# Tuning a helical minibinder against an acyl-CoA thioesterase

The target is an acyl-CoA thioesterase from Negativicutes, or possibly one domain of it. Enzymes of this family hydrolyze the thioester bond between an acyl group and coenzyme A.

Target sequence: MDKETCLSIIQDIFSTNEFVKHCGIIIDDVECGVSHLHMDIKSDIHTNLTGYVHGGALNTLANTAVGVACCTVGARTVTLNITTDFISNLQAGHTAWAESRVKHRGHSTIVLTCDIFEKMPDGTKRPLTHSIASMYVKADDDRVPKKW

The site is a surface of β-strands with an adjoining loop. A helical minibinder of 93 residues meets it through helices 2 and 3.

Starting binder sequence: SYSKEELLKEAEKFLDIFIDALKEMKENGEKLTLRNIEDVFEEVLAKEDYDEEVKDYLTLLLVEVIQAVMRNPDIDLDDVREEVLEFIKNKIN

Backbone model:
Amino acid sequence: MDKETCLSIIQDIFSTNEFVKHCGIIIDDVECGVSHLHMDIKSDIHTNLTGYVHGGALNTLANTAVGVACCTVGARTVTLNITTDFISNLQAGHTAWAESRVKHRGHSTIVLTCDIFEKMPDGTKRPLTHSIASMYVKADDDRVPKKW
Amino acid sequence: SYSKEELLKEAEKFLDIFIDALKEMKENGEKLTLRNIEDVFEEVLAKEDYDEEVKDYLTLLLVEVIQAVMRNPDIDLDDVREEVLEFIKNKIN
């Protein structure tokens, strides 16, 4: 399976997720076991009174990213747990980028990491969060194979 | 390929080394963050040339150790070792 076909399938799966759409989460690219997403931080959606993104909004991005990565290995999942280190803040008007990677694809459980970061003008990544998640496999989705 | 007994033996050996490395980090005054725990895991993993099947299995240890430490930052790492070992034994059986 090529990545453009996989990306299209996964974008279609998430196209009816109103919470993901409300948060403005965009699925940018996928590879087998890897997802890339972003979320533009809006003052009227994601931030508190101080203009910094809520930790919960970053966790929503992380949870979506790990869910997408599970789809890239042929699994429809629900979150068992997500554990997050909050490293740095981000203000409205900036973009949060997420990258999730499958570390273990078990029969009933998938383990993933997710890094959320800001892309700096010098080309470096400023870390915002680092997460590890365990996902329960509710069903295999044979539209996407486990390996490709 | 590996039998369940072979994987358990590798996991037990790795877990001992991994936990001892975390204890040393803590004794040196470093905090146990998710990133620091992962970094130690990768360092210990790099000491041998493990097959990918074994690496995938050992990743379960990483998750369980992280969760035990994050739930209780004051937890005794020797208790973490025993809890994670029991978890792995039960998952194999």
């Amino acid at each position: 399976m090529d990545k453009e076909t996989c990306l299209s399938i996964i974008q279609d799966i998430f196209s009816t997720n109103e919470f993901v759409k409300h948060c403005g989460i965009i699925i940018d690219d996928v590879e087998c076991g890897v997802s890339h997403l972003h979320m533009d931080i809006k003052s009227d959606i994601h931030t508190n009174l101080t203009g910094y993104v809520h930790g919960g909004a970053l966790n929503t991005l992380a949870n979506t990213a790990v869910g997408v990565a599970c789809c890239t290995v042929g699994a429809r999942t629900v979150t068992l747990n997500i554990t997050t280190d909050f490293i740095s803040n981000l203000q409205a008007g900036h973009t949060a980028w997420a990258e999730s990677r499958v570390k273990h694809r078990g029969h009933s459980t998938i383990v993933l990491t997710c890094d959320i970061f800001e892309k700096m003008p010098d080309g470096t990544k400023r870390p915002l969060t680092h997460s590890i998640a365990s996902m329960y496999v509710k069903a295999d989705d044979d539209r996407v194979p486990k390996k490709w | 390929s590996y039998s369940k007994e072979e994987l358990l033996k590798e996991a037990e050996k790795f877990l001992d080394i991994f936990i001892d490395a975390l204890k040393e980090m803590k004794e040196n005054g470093e905090k146990l963050t998710l990133r620091n725990i992962e970094d130690v895991f990768e360092e210990v993993l790099a000491k041998e040339d493990y097959d990918e099947e074994v690496k995938d299995y050992l990743t379960l240890l990483l998750v369980e150790v992280i969760q035990a430490v994050m739930r209780n930052p004051d937890i005794d790492l020797d208790d973490v070792r025993e809890e994670v070992l029991e978890f792995i034994k039960n998952k194999i059986n």

All structures and effects on binding here are computed predictions, not measurements.

At the start, binder L34 rests against target T83, T84, D85 and H130, while binder R35 and E42 form salt bridges with target D115 and K103, respectively. Helix 3 reaches target T83, H104, V111 and I132. Every substitution below is in the binder, and each variant is compared with its parent, the best design up to that point.

## 1. L62I + V63T + M70K

Compared with the starting design, L62I + V63T + M70K is predicted to enhance affinity for the target. All three positions lie on helix 3. I62 keeps leucine's contact with target I132, and position 63 moves from target V111 to I132. M70 lies against target T83, whereas K70 forms a salt bridge with target D85. Binder L60 also reaches target T109.

The new charge pair is a plausible source of the gain, but the substitutions arrive together and none can be credited alone. This variant becomes the parent.

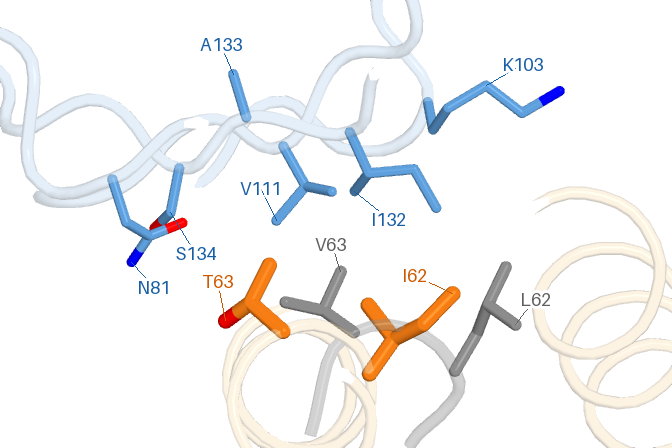
V63T and L62I near target V111, I132 and S134, with old side chains in gray, new ones in orange and target residues in blue. Only one of the repeated predictions is pictured each time, with dashes for its possible hydrogen bonds; the description keeps to bonds found in a majority of the models.

## 2. I66V

Introduced into this binder, I66V is a predicted improvement for binding. In the parent, I66 on helix 3 touches target T83 and I132. Valine, one carbon smaller, keeps only T83, and binder K70 now touches that threonine too. A smaller branched side chain may let the helix settle more comfortably against the strands. V66 is carried forward.

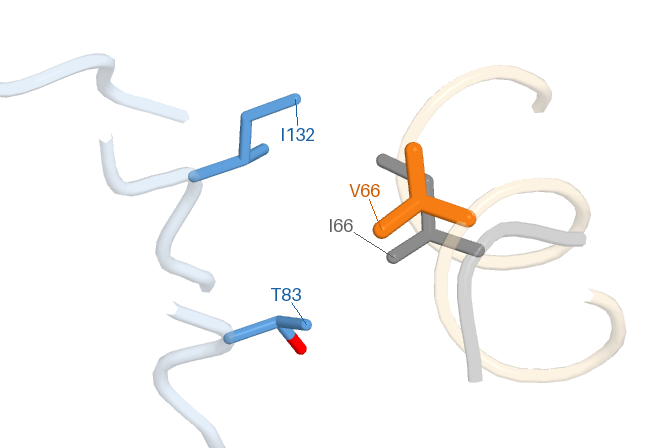
I66V beside target T83 and I132.

## 3. K55G

The K55G variant is modelled as a better binder than its parent. K55, on helix 3, has no lasting contact with the target, but G55 hydrogen-bonds to target H104 through its backbone. The binder also shifts. Its E38 gains contact with target T113 and I132, and its F41 with H104, while L34 leaves target H130, and D56 and T59 stop resting against H104.

Glycine usually costs a helix some stability, but here the absence of a side chain may let the backbone approach the histidine. G55 joins the parent.

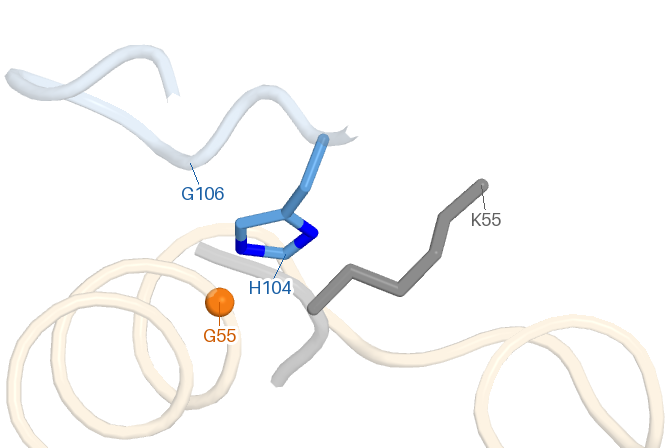
K55G near target H104 and G106, with the old binder laid onto the new pose.

## 4. T59A

For T59A, the prediction is severely impaired binding. T59, on helix 3, hydrogen-bonds to target H104 and T109 and sits against T109 and V111. Alanine only grazes T109, V111 and S134. Binder E52 also loses its hydrogen bond to target H107, and new contacts from binder D56 and I62 do not compensate.

Threonine offers both a hydroxyl and a methyl group, which seems to suit this partly polar, partly hydrophobic patch. The parent keeps T59.

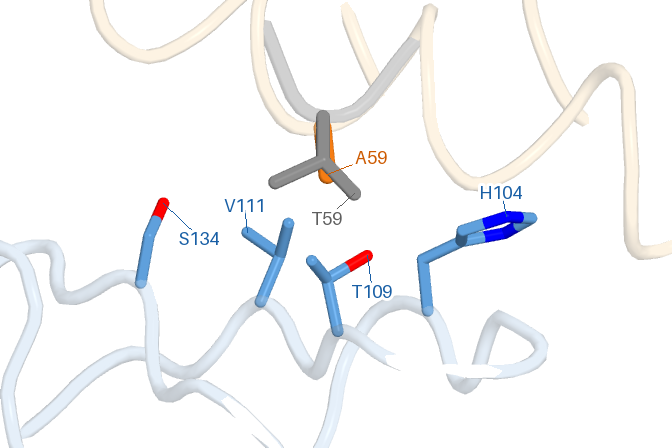
T59A among target H104, T109, V111 and S134.

## 5. L58V

L58V is expected to raise affinity relative to the parent. Both residues touch target H104 from helix 3, so the visible differences lie elsewhere. Binder F41 moves from H104 to the hydrophobic target residues V111 and I132, binder E38 leaves I132, and binder Y50 gains a hydrogen bond to H104. The shorter side chain may give its neighbors room to rearrange. V58 is adopted.

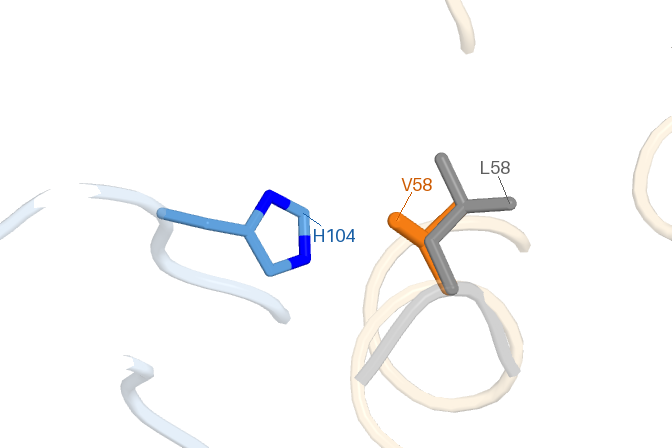
L58V next to target H104.

## 6. L34D

In this binder, L34D is a major predicted setback for binding. L34, on helix 2, nestles against target T83, T84, D85 and I132, and its backbone hydrogen-bonds to D85. With aspartate, no reliable placement of the binder emerges, so there are no new contacts to interpret. Replacing a hydrophobic side chain with a negative charge beside target D85 is probably unfavorable on both counts. L34 stays.

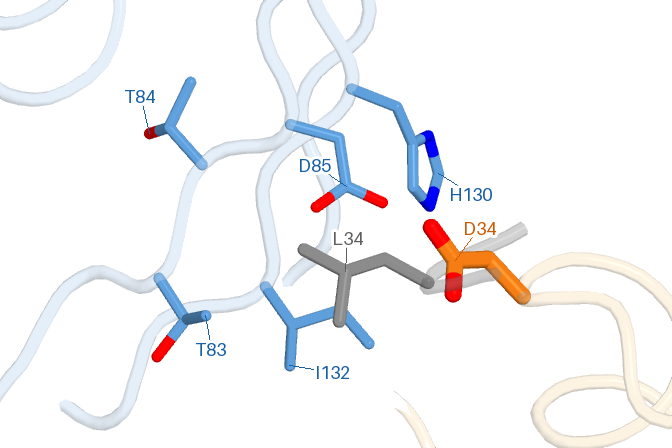
L34D near target T83, T84, D85, H130 and I132.

## 7. E52D

The E52D variant is predicted to bind about as well as the parent. E52, in the loop before helix 3, touches target H107 and hydrogen-bonds to it. The shorter aspartate only brushes that histidine, which suggests that the bond contributes little. With no gain, the parent retains E52.

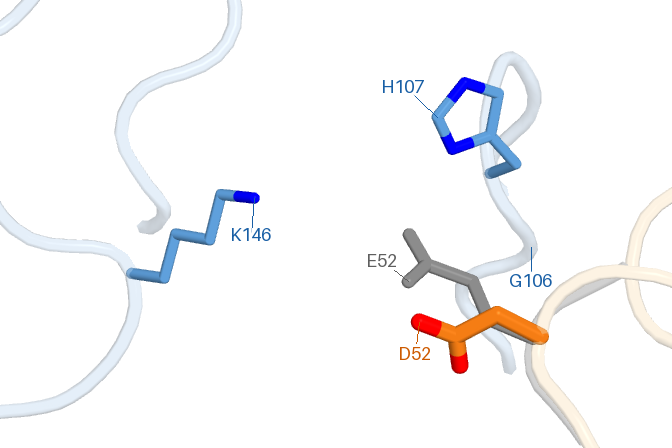
E52D near target G106, H107 and K146.

## 8. E83Q

Modelling of E83Q points to essentially unaltered binding. Binder position 83 lies on helix 4, where neither glutamate nor glutamine makes a persistent target contact. Removing a charge away from the interface appears to matter little, and the substitution is not kept.

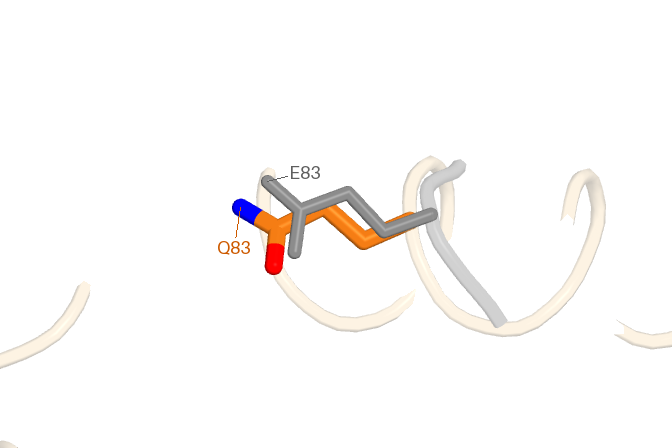
E83Q, with no target residue close enough to be drawn.

## 9. D56E

Compared with the parent, D56E is predicted to reduce affinity sharply. D56, on helix 3, fits against the target loop of G106, H107 and S108. It hydrogen-bonds to the backbone of H107, S108 and T109, and to the T109 side chain. Glutamate still bonds to H107 and S108 but loses G106 and T109. Binder T59 loses its own bond to target T109, and binder K70 its bond to the target T84 backbone, although T59 and T63 pick up other contacts.

The charge is unchanged, so length is the likely problem. Backbone NH groups offer little flexibility, and one extra methylene may put the carboxylate out of register with them. D56 remains.

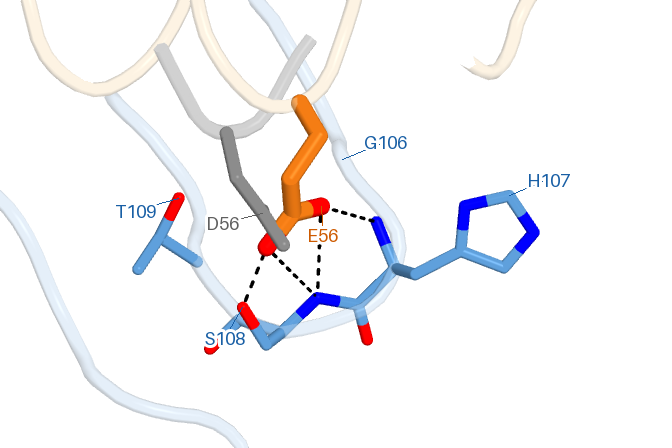
D56E against target G106, H107, S108 and T109.

## 10. L34M

Placed in this binder, L34M is a computed setback for binding. Methionine keeps leucine's contacts with target T83 and I132 and adds H130, but gives up T84 and D85, including the backbone hydrogen bond. Further along helix 2, E38 loses its salt bridge to target K103, and F41 leaves target V111 and I132.

The penalty is milder than for aspartate. Hydrophobicity therefore seems helpful but insufficient, with leucine's branched shape probably seating the helix better. L34 is retained.

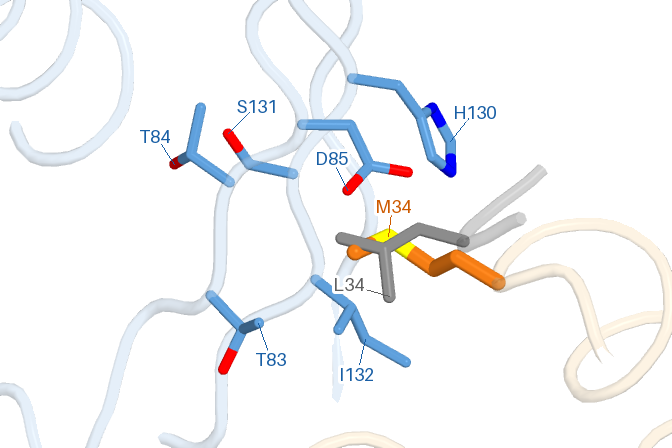
L34M near target T83, T84, D85, H130 and I132.

## 11. E38A

The E38A variant is modelled as roughly as good a binder as the parent. E38, on helix 2, forms a salt bridge with target K103, hydrogen-bonds to H130 and touches T113. Alanine exchanges all this for contact with target I132, from which binder F41 and V66 withdraw.

Glutamate's interactions may only just repay the cost of ordering a long, charged side chain and stripping away its water. The parent is unchanged.

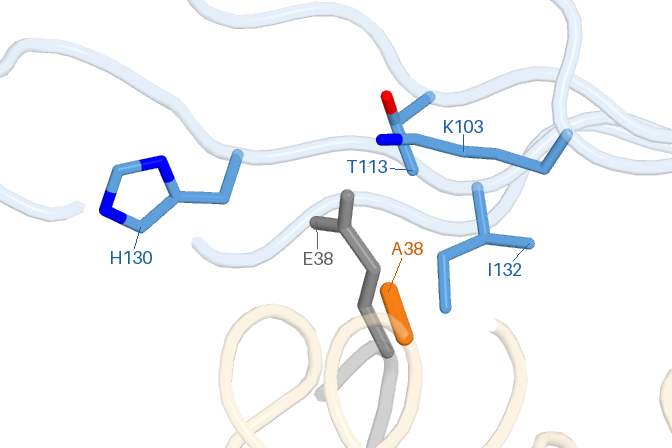
E38A among target K103, T113, H130 and I132.

## 12. I62T

The computed result for I62T is impaired binding. I62, on helix 3, only skims target V111 in the parent, and threonine makes no consistent target contact. Binder F41 also trades target I132 for H104. So light a direct contact hardly explains the loss, but isoleucine may support the surrounding hydrophobic packing in a way that a smaller, polar residue cannot. I62 stays.

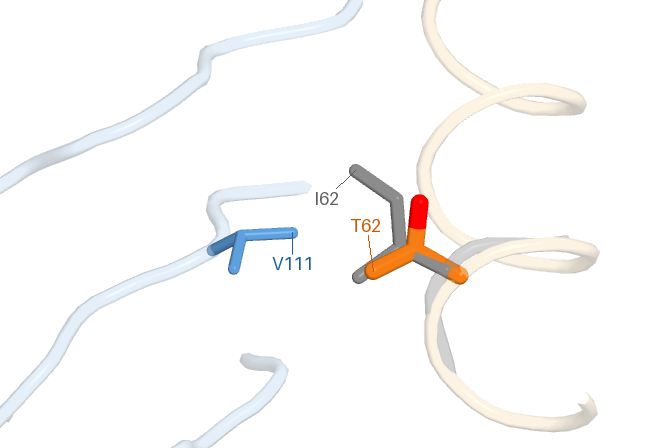
I62T near target V111.

## 13. I17S + E42S

Relative to the parent, I17S + E42S is predicted to enhance affinity. Position 17, on helix 1, has no stable target contact with either residue. On helix 2, the salt bridge from E42 to target K103 becomes a hydrogen bond from S42. Binder E38 now also leans against K103, and binder I62 against target V111, while binder Y50 and T59 lose their hydrogen bonds to target H104.

These contacts do not clearly explain the gain, and neither substitution is tested alone. Both are carried forward.

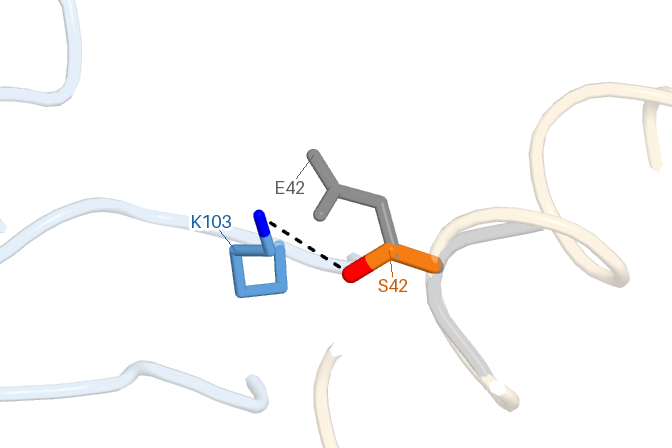
E42S beside target K103.

## 14. S42R + D56Q

Introduced together, S42R + D56Q are a large predicted setback for binding. In the parent, S42 hydrogen-bonds to target K103 and D56 grips the target segment from G106 to T109. The variant yields no trustworthy bound arrangement.

Arginine would bring a positive charge near the lysine, while glutamine is uncharged and, like glutamate, longer than aspartate. Either substitution could be responsible, and neither is kept.

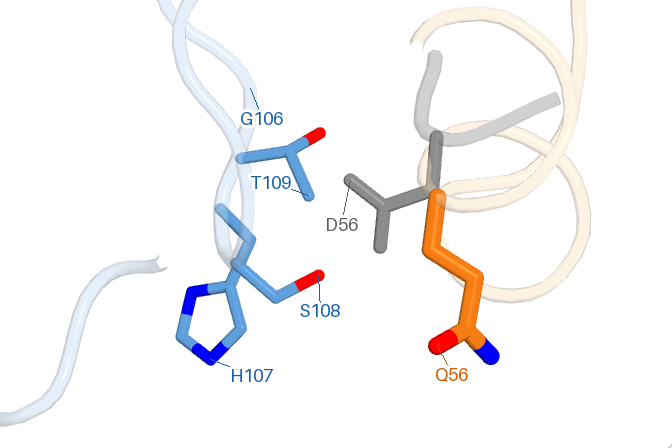
D56Q near target G106, H107, S108 and T109.

## 15. E38S

The E38S variant is expected to be a better binder than the parent. Serine gives up glutamate's salt bridge to target K103 and its contact with T113, but keeps the hydrogen bond to target H130 and now rests against that residue.

Alanine here is neutral in an earlier parent, so small size alone may not be enough. A short side chain that still bonds to the histidine seems to suit this part of helix 2 best. S38 enters the parent.

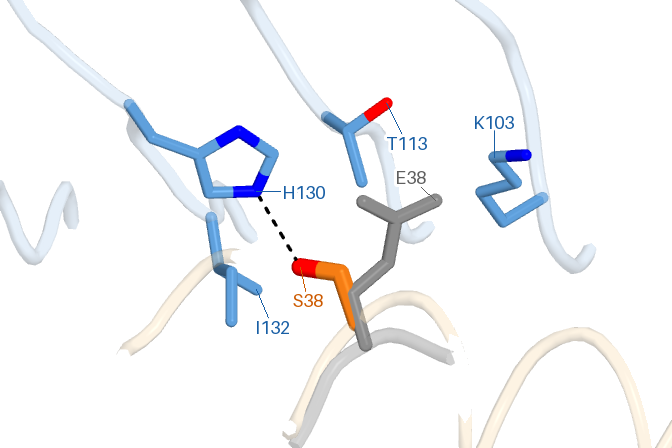
E38S among target K103, T113, H130 and I132.

## 16. F41W + L45I

For F41W + L45I, the prediction is greatly impaired binding. Both positions are on helix 2. Tryptophan keeps phenylalanine's contacts with target K103, V111 and I132 and adds T113, while isoleucine touches target H104 as leucine does. Binder L34 and S38 also gain contacts, with target H130 and I132 respectively.

The contacts do not account for the loss. The larger ring or isoleucine's branching near the backbone may strain the fit, but their effects cannot be separated. F41 and L45 remain.

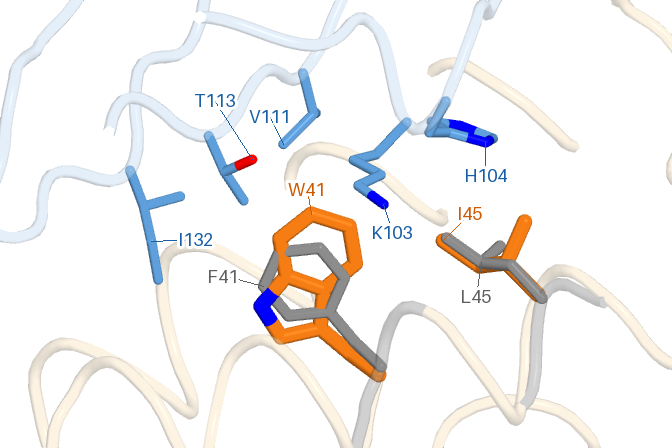
F41W and L45I against target K103, H104, V111, T113 and I132.

## 17. G55N + V58Y

Compared with the parent, G55N + V58Y is predicted to lower affinity substantially. On helix 3, N55 preserves the backbone hydrogen bond to target H104, and Y58 still touches that histidine. However, binder E52 loses target H107, and binder F41 moves from target I132 to H104.

Both substitutions add bulk where smaller residues are favored in variants 3 and 5. Crowding around H104 is a reasonable inference, though neither can be blamed alone. The parent keeps G55 and V58.

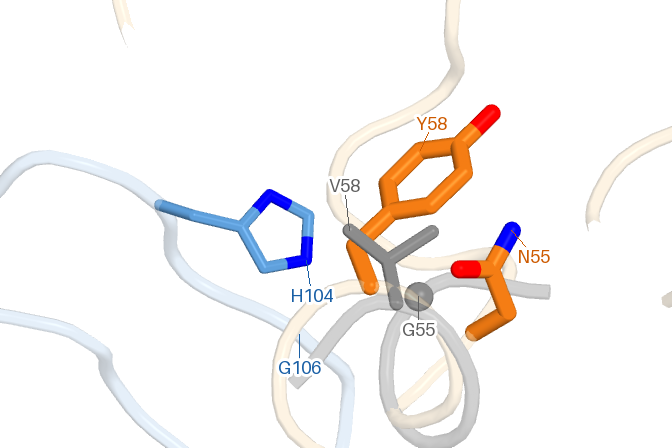
G55N and V58Y near target H104 and G106.

## What this target wants from a binder

The best design overall is variant 15, which is predicted to bind far better than the start and has a confidently modelled interface. It carries I17S + E38S + E42S + K55G + L58V + L62I + V63T + I66V + M70K.

Final binder sequence: SYSKEELLKEAEKFLDSFIDALKEMKENGEKLTLRNISDVFSEVLAKEDYDEEVGDYVTLLITEVVQAVKRNPDIDLDDVREEVLEFIKNKIN

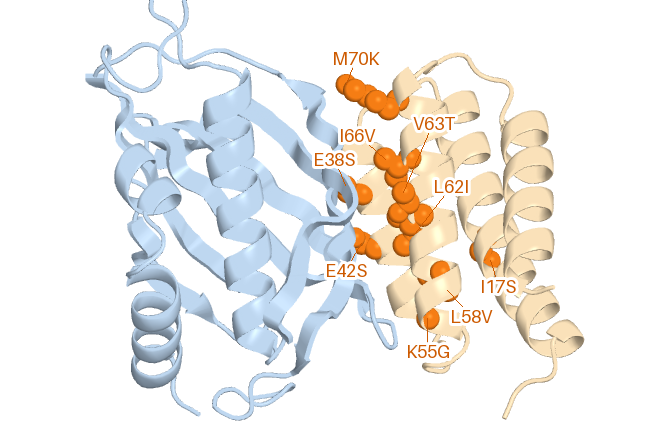
The whole final complex, with the target in pale blue, the binder in pale orange and side chains that differ from the start as orange spheres.

The predictions depend most clearly on three binder residues. They favor leucine at 34 against target T83 to D85 and I132, aspartate at 56 to meet the backbone of target H107 to T109, and threonine at 59 against target T109 and V111.

Over the hydrophobic patch at target V111 and I132, the favored design places F41, I62 and V66. Polar partners surround them. Binder R35 pairs with target D115 and K70 with D85, while S38 hydrogen-bonds to target H130, S42 to K103 and T63 to S134. Of these polar residues, only S38 is tested alone.

The predictions also favor less bulk in several places: glycine at 55 and valine at 58 beside target H104, serine at 38 and valine at 66. They are largely indifferent to the conservative changes tried at 52 and 83. They disfavor a charge or an unbranched methionine at 34, a longer side chain at 56, alanine at 59 and a polar residue at 62, as well as the bulkier pairs F41W + L45I and G55N + V58Y. On this surface, a close fit appears to count for more than extra contacts or a familiar salt bridge.